# Nanobody swaps against a Hortaea werneckii RNase III domain-containing protein

An arginine on a helix marked this site, with a glutamate on one side and a valine on the other. The target was an RNase III domain-containing protein from Hortaea werneckii, possibly a single domain of it, and the binder was a 113-residue nanobody. All structures and binding outcomes here were computed, not measured.

Target sequence: MAAPLEEERRFIERVTGYRFRSVDLLQEALIAFYHKRMALVGDAVLKIAILDDWYDEGTTIEKGHKLQQKLAENATLQAWARQVDLGPLIVLNAGQVPGNISPRQLSDAVEALILAIWLDSGKELDVIKQVIRTMDLASFVSV

Starting nanobody: QVQLVESGGGLVQPGRSLRLSCAASGYTLRYAVIAWYRQAPGKQRELVASIFPDGDADYADSVKGRFTISRDNGKNTVYLQMNSLKPEDTAVYYCNVGGRNYWGQGTQVTVSS

A model of the two together, with the target as the first chain:
């Protein structure tokens, strides 16, 4: 008998490269109702991972602003989510038409996943940096 | 443009071995999770093996102990070593880059007398 969430876990591990120690936070990140609180923190975690690498590079403040803005902006996260087909895994809110996930729910889901990984890893920033590399977020930045 | 090219398939007798290759261009496999899937006629595509950036690997129960997935980042290539092949391994084998959800064209493996 397959473990609960086994297919969802395998999917997320494949697209992020992260191996979950527990499915509890992953389960929450796949439920749109929880997204707003999780995304708030996930956004901050994503940005600090980007800026930590920038700080070590020693380039301009202007470059730092552009990097975190472009890599973490909703449009970039939405493009990645669509490319990997994340939408079908999200449990939508009551009253939503099945299969009709909004762009904002997609980007919120990505940030919720970032938070789930951050907490599941024991708050390891290097893990988040590796996830960003596996996602190849830079390739989804528009113009 | 990202391209994945599978190779190494063929017709072999039961008990023999094949080594499949998945070579990528336009994308580095170093940070990717790479998976091999297979699809037999009339069946759904199924996961065979996957390999993570750190080298950790997962296998379907039906191939454990017989198949080995490996990666060579220097050649930007992932391999599937298939030993002790059985007729039920007959399928088109595809590689997939999960982070970008890219698929190759597939390579046919036929195990038959």
């Amino acid at each position: 008998m397959a473990a609960p969430l086994e297919e969802e876990r395998r999917f997320i591990e494949r697209v992020t490269g992260y191996r979950f120690r527990s499915v509890d936070l992953l389960q929450e990140a796949l439920i749109a109702f929880y997204h707003k609180r999780m995304a708030l923190v996930g956004d901050a975690v994503l940005k600090i991972a980007i800026l930590d690498d920038w700080y070590d590079e020693g380039t301009t403040i202007e470059k730092g602003h552009k990097l975190q803005q472009k890599l973490a902006e909703n449009a970039t996260l939405q493009a990645w989510a669509r490319q990997v087909d994340l939408g079908p895994l999200i449990v939508l809110n009551a009253g939503q038409v099945p299969g009709n996930i909004s762009p904002r729910q997609l980007s919120d889901a990505v940030e919720a996943l970032i938070l789930a990984i951050w907490l599941d890893s024991g708050k390891e920033l290097d893990v988040i940096k590796q996830v960003i590399r596996t996602m190849d977020l830079a390739s989804f930045v528009s113009v | 443009q990202v391209q994945l090219v599978e190779s190494g398939g063929g017709l072999v007798q039961p008990g023999r071995s094949l080594r499949l290759s998945c070579a990528a261009s336009g994308y580095t496999l170093r940070y990717a999770v790479i998976a091999w899937y297979r699809q037999a006629p009339g069946k759904q595509r199924e996961l065979v093996a996957s390999i993570f950036p750190d080298g950790d690997a997962d296998y379907a129960d039906s191939v454990k102990g017989r198949f080995t997935i490996s990666r060579d980042n220097g050649k930007n290539t992932v391999y599937l070593q298939m030993n002790s092949l059985k007729p039920e391994d007959t399928a088109v084998y595809y590689c997939n880059v999960g982070g970008r959800n890219y698929w190759g064209q597939g390579t046919q493996v036929t195990v038959s007398s």

Numbering runs sequentially along each chain and follows no antibody scheme. In the starting model, the binder's Val33, Tyr37 and Asn96 met that arginine, Arg14. CDR1 lay along the target's Arg133, Thr134 and Asp136, CDR2 faced Glu13, Gly17 and Arg19, and CDR3 reached Trp80, Gln83, Asp136 and Phe140. Each round altered the working design, the best so far, and was compared with it.

## 1. Position 98 in CDR3

Swapping glycine 98 to tryptophan was computed to be strongly unfavorable. The glycine had only grazed the target's Arg14, Val15 and Val84, and the variant could not be docked with confidence. The large indole ring probably had no room so close to the helices.

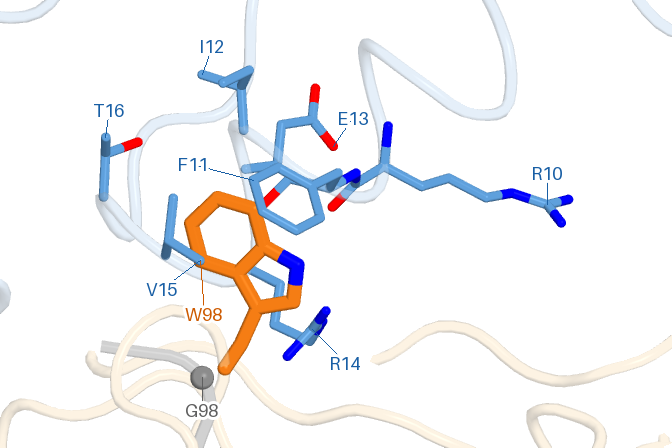
Glycine 98 to tryptophan, laid onto the earlier pose near target Glu13, Arg14 and Val15, with the old residue gray, the new one orange and target residues blue. The close-ups each come from a single predicted structure, whose polar contacts are dashed; the description keeps to bonds found in a majority of the models.

## 2. Position 99 in CDR3

With glycine 99 changed to tyrosine, the nanobody underperformed in silico. Gly99 had made a backbone hydrogen bond to the target's Trp80, while the variant had no reliable placement. An aromatic ring may have been too bulky where the backbone approached so closely.

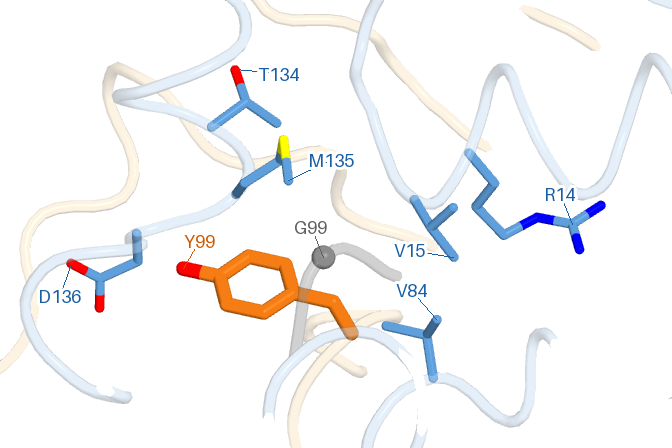
Glycine 99 to tyrosine, with target Arg14, Val15, Val84, Thr134 and Met135.

## 3. Position 52 in CDR2

Phenylalanine 52 to tyrosine made the binder far less likely to bind, by the model. The original ring had rested on the target's Glu13, Gly17 and Arg19, and no trustworthy complex emerged after the swap. Tyrosine adds only a hydroxyl, which suggested a snug site with no room or partner for that polar group.

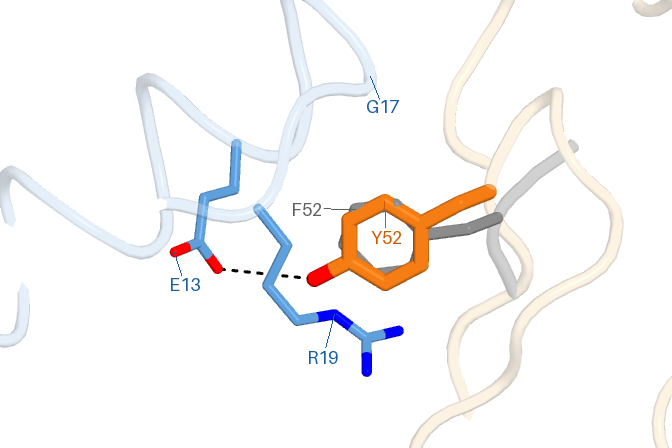
Phenylalanine 52 to tyrosine, with target Glu13, Gly17 and Arg19.

## 4. Position 58 in CDR2

The swap of aspartate 58 to glutamate was inferior by the score. Asp58 had formed a salt bridge with the target's Arg19 while sitting near the like-charged Glu13. The variant's binding mode was uncertain, but since the charge was unchanged, the extra length was the likely problem.

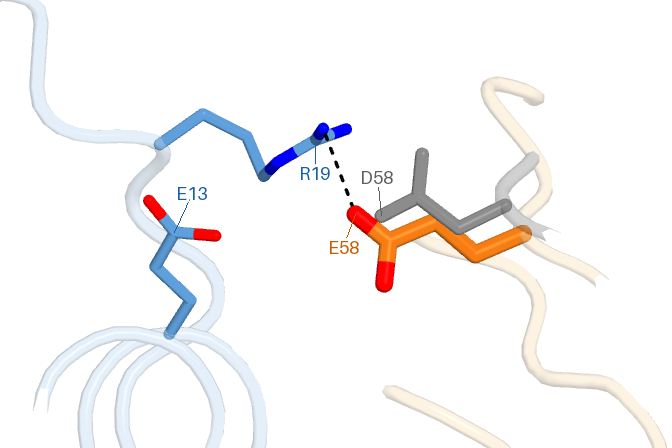
Aspartate 58 to glutamate, with target Glu13 and Arg19.

## 5. Positions 32 and 100

Alanine 32 to glutamine in CDR1, together with arginine 100 to lysine in CDR3, outperformed the working design in silico. Ala32 had made no lasting contact, whereas the longer, polar Gln32 hydrogen-bonded to the backbone of the target's Arg133 and lay against Thr134. Lys100 rested on Gln83 and Phe140 but lacked the arginine's salt bridge to Asp136 and backbone bond to Gln83.

Elsewhere, the binder's Tyr27 gained a hydrogen bond to Asp136, Ser50 settled against Arg14, and Asn101 bonded to Gln83 backbone to backbone. Neither swap was tested alone, so the credit could not be divided. Both were carried forward.

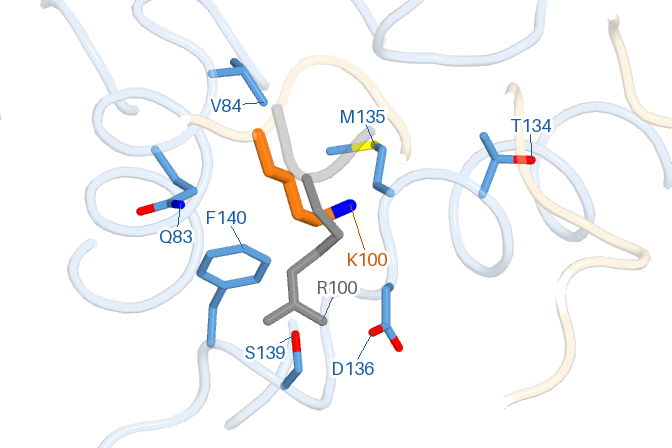
Arginine 100 to lysine, with target Gln83, Asp136, Ser139 and Phe140.

## 6. Position 98 in CDR3

Glycine 98 to alanine was computed to be favorable. The new methyl group pressed against the target's Arg14, which glycine had only brushed, apparently filling a gap too small for tryptophan. The binder's Lys100 shifted its packing from Gln83 to Asp136, and Asn101 lost its backbone bond to Gln83. Ala98 joined the working design.

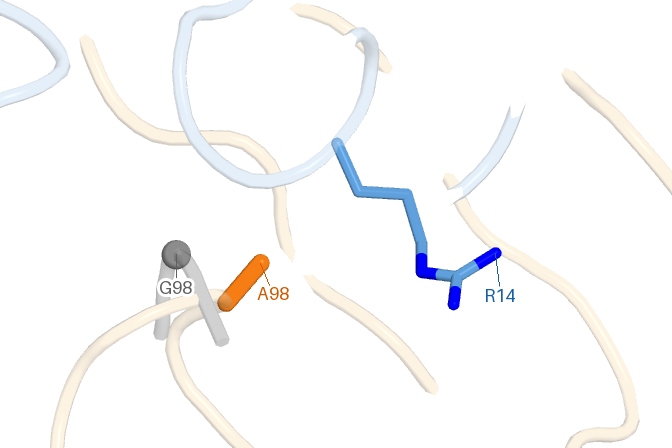
Glycine 98 to alanine, with target Arg14.

## 7. Positions 50 and 58 in CDR2

Combining serine 50 to leucine with aspartate 58 to glutamate gave a design far inferior by the score. Leu50 packed against the target's Arg14, which serine now only skimmed. Glu58 kept the salt bridge to Arg19 and added packing there, but remained near Glu13.

Meanwhile, the binder's Leu47 lost Arg14, Lys100 lost Phe140, and Tyr31 lost a backbone hydrogen bond to Gln130. The larger side chains may have nudged the whole nanobody out of position. Neither was kept.

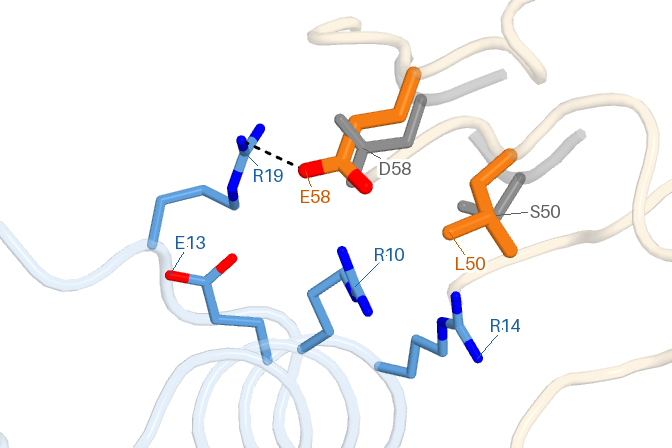
Serine 50 to leucine and aspartate 58 to glutamate, with target Arg10, Glu13, Arg14 and Arg19.

## 8. Positions 52 and 56 in CDR2

Phenylalanine 52 to aspartate, paired with aspartate 56 to threonine, underperformed heavily in silico. Phe52 had covered the target's Glu13, Arg14, Gly17 and Arg19, and Asp56 had formed a salt bridge with Arg19. No dependable complex was predicted. Losing the ring, placing an acid near Glu13 and neutralizing position 56 could each have contributed.

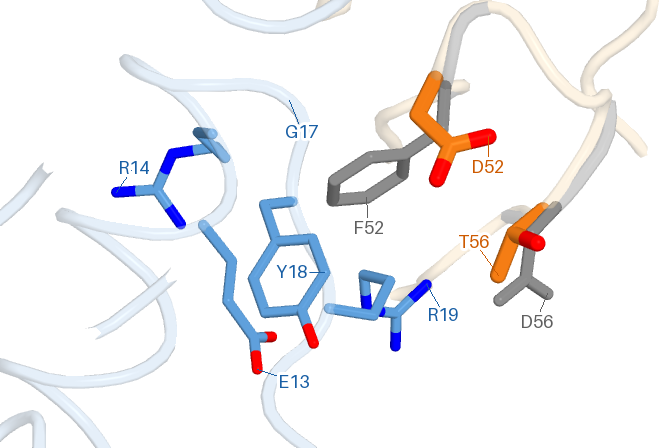
Phenylalanine 52 to aspartate and aspartate 56 to threonine, laid onto the earlier pose near target Glu13, Arg14, Gly17 and Arg19.

## 9. Position 98 in CDR3

Alanine 98 to valine left the nanobody about as likely to bind, by the model. Valine kept the contact with the target's Arg14 and also reached Val15, while the binder's Lys100 came away from Phe140. The gain and loss may have cancelled, and alanine stayed.

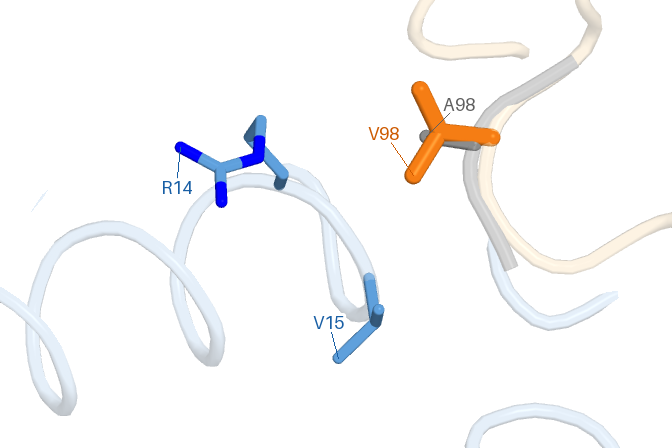
Alanine 98 to valine, with target Arg14 and Val15.

## 10. Positions 33 and 56

Valine 33 to asparagine in CDR1, made with aspartate 56 to glutamate in CDR2, was computed to be highly unfavorable. Position 33 still lay against the target's Arg14, and position 56 still bridged to Arg19, so the contacts did not explain the drop. A polar amide may have suited the arginine's carbon chain poorly, or the longer acid may have been strained.

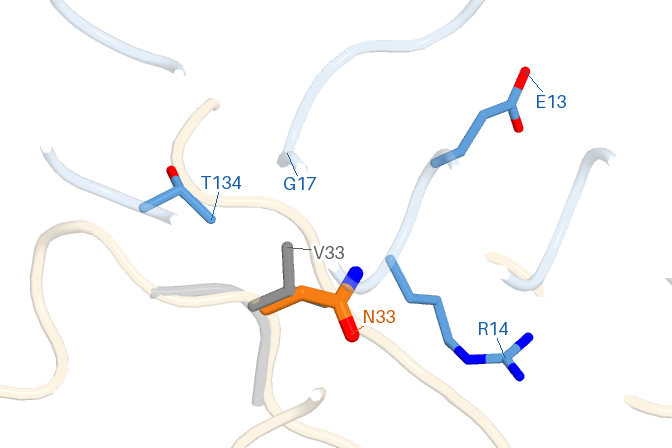
Valine 33 to asparagine, with target Glu13, Arg14, Gly17 and Thr134.

## 11. Position 58 in CDR2

Aspartate 58 to glutamate, now alone on the current working design, was inferior by the score. Glu58 kept the salt bridge and packed on the target's Arg19, yet stayed close to Glu13. Its flexibility may have cost more than the packing returned. The drop was milder than in round 7, suggesting that Leu50 had added to the damage there.

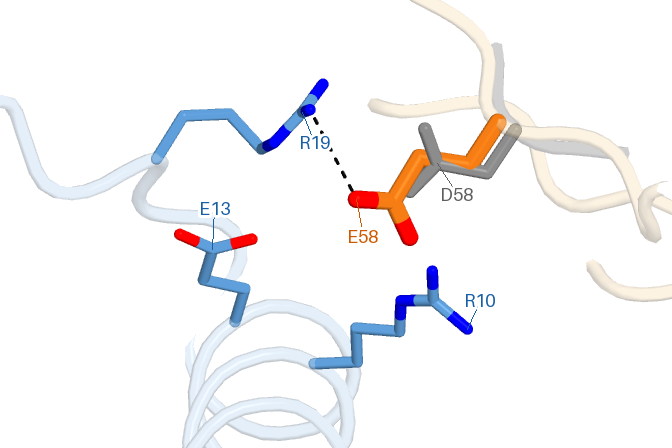
Aspartate 58 to glutamate, with target Arg10, Glu13 and Arg19.

## 12. Position 58 in CDR2

Changing aspartate 58 to glycine left the design much less likely to bind, by the model. The like-charge pairing with the target's Glu13 disappeared, but so did the salt bridge, leaving only faint contact with Arg19. The binder's Lys100 also lost Phe140. The attraction seemed to have outweighed the repulsion.

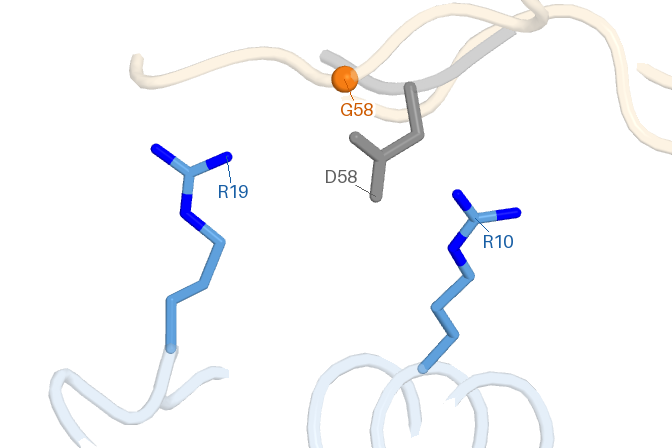
Aspartate 58 to glycine, with target Arg10 and Arg19.

## 13. Position 99 in CDR3

The glycine 99 to alanine variant outperformed the working design in silico. By this stage, glycine had only slight contact with the target's Val15, Gln83 and Val84. Alanine nestled against Val15, Thr134 and Met135 and made a backbone hydrogen bond to Trp80, as though a methyl fitted a hollow that tyrosine had overfilled.

The binder's Ala98 also reached Val15, Gln32 bonded to the Thr134 backbone, and the Lys100 backbone bonded to Gln83. Ala99 was carried forward.

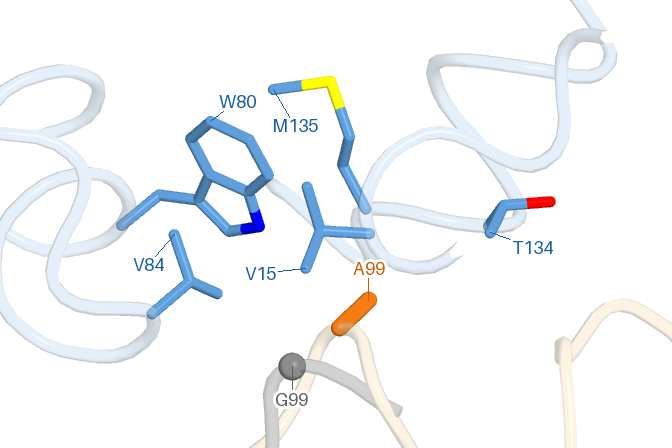
Glycine 99 to alanine, with target Val15, Trp80, Val84, Thr134 and Met135.

## 14. Position 58 in CDR2

Aspartate 58 to glycine, on the design carrying Ala99, was computed to be unfavorable. Asp58, though still near the target's Glu13, had now bridged to both Arg10 and Arg19, and glycine held no stable contact. A new hydrogen bond from the binder's Asn101 to the Gln83 backbone apparently did not compensate.

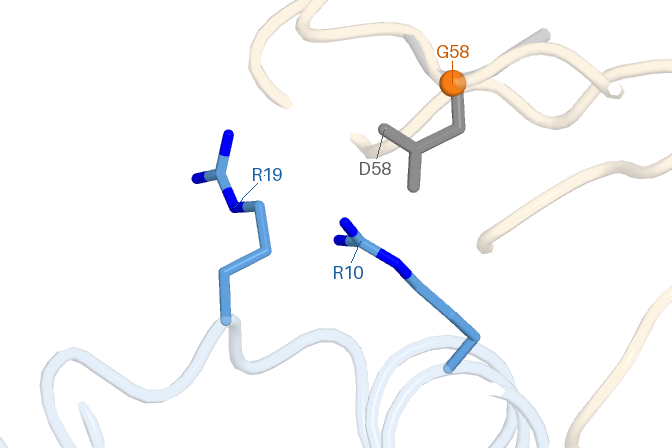
Aspartate 58 to glycine, with target Arg10 and Arg19.

## 15. Positions 50 and 99

With serine 50 to threonine in CDR2 and alanine 99 to leucine in CDR3, the nanobody underperformed by a wide margin in silico. Threonine, like serine, only grazed the target's Arg14. Leu99 kept Met135 but traded Val15 and Thr134 for Trp80 and Phe140, and its backbone bond moved from Trp80 to Gln83.

The binder's Tyr27 lost its bond to Asp136, Gln32 its packing on Thr134, and Leu47 its contact with Arg14. Leucine may have displaced the loop, although the pairing left the blame unresolved.

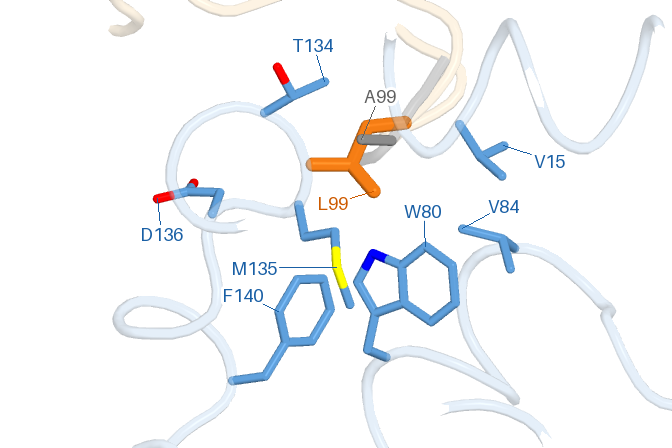
Alanine 99 to leucine, with target Val15, Trp80, Thr134, Met135 and Phe140.

## 16. Position 53 in CDR2

Proline 53 to glutamine was superior by the score. Proline had scarcely reached the target's Gln130 and Thr134, and its side chain cannot hydrogen-bond. Glutamine's amide bonded to Thr134, which plausibly explained the gain. The binder's Asn101 also bonded to the Gln83 backbone, while Ala99 lost Met135. The swap was kept.

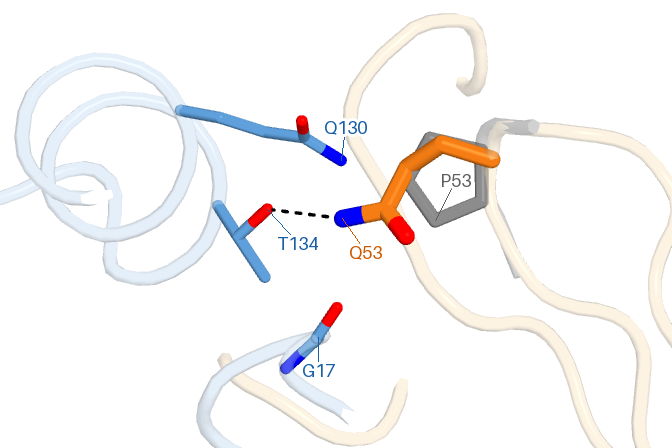
Proline 53 to glutamine, with target Gly17, Gln130 and Thr134.

## The resulting design

The best design overall came from round 16 and carried Gln32, Gln53, Ala98, Ala99 and Lys100. It far outperformed the starting nanobody in silico, and its interface was predicted with confidence.

Final nanobody: QVQLVESGGGLVQPGRSLRLSCAASGYTLRYQVIAWYRQAPGKQRELVASIFQDGDADYADSVKGRFTISRDNGKNTVYLQMNSLKPEDTAVYYCNVAAKNYWGQGTQVTVSS

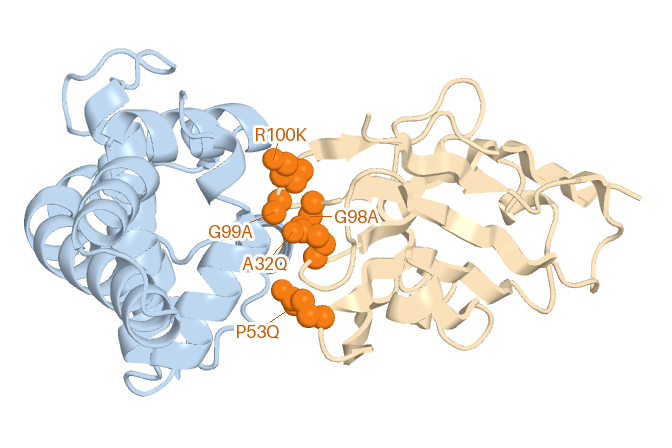
The whole final complex, with the target pale blue, the binder pale orange and side chains that differ from the start as orange spheres.

## What the predictions favored

Around the target's Arg14 and Val15, the predictions favored compact side chains. The binder's Val33, Leu47 and Ser50 lay against Arg14, and alanines at 98 and 99 added close packing. Valine was tolerated at 98, but aromatic rings fared poorly at both positions, as did paired swaps that enlarged 50 or 99 or made 33 polar.

At the target's Glu13, Gly17 and Arg19, they favored the binder's Phe52, flanked by short acids at 56 and 58 that bridged to Arg19. Adding a hydroxyl at 52, or lengthening or removing the acid at 58, reduced predicted binding.

Near the target's Thr134, they favored hydrogen-bonding partners, with glutamines at 32 and 53 joining the backbone bond from Tyr31. The target's Asp136 was met by Tyr27 and Lys100, and Gln83 by Lys100 and Asn101. In the final model, the lysine formed a salt bridge with Asp136 and also reached Ser139 and Phe140, though its advantage over arginine was never isolated.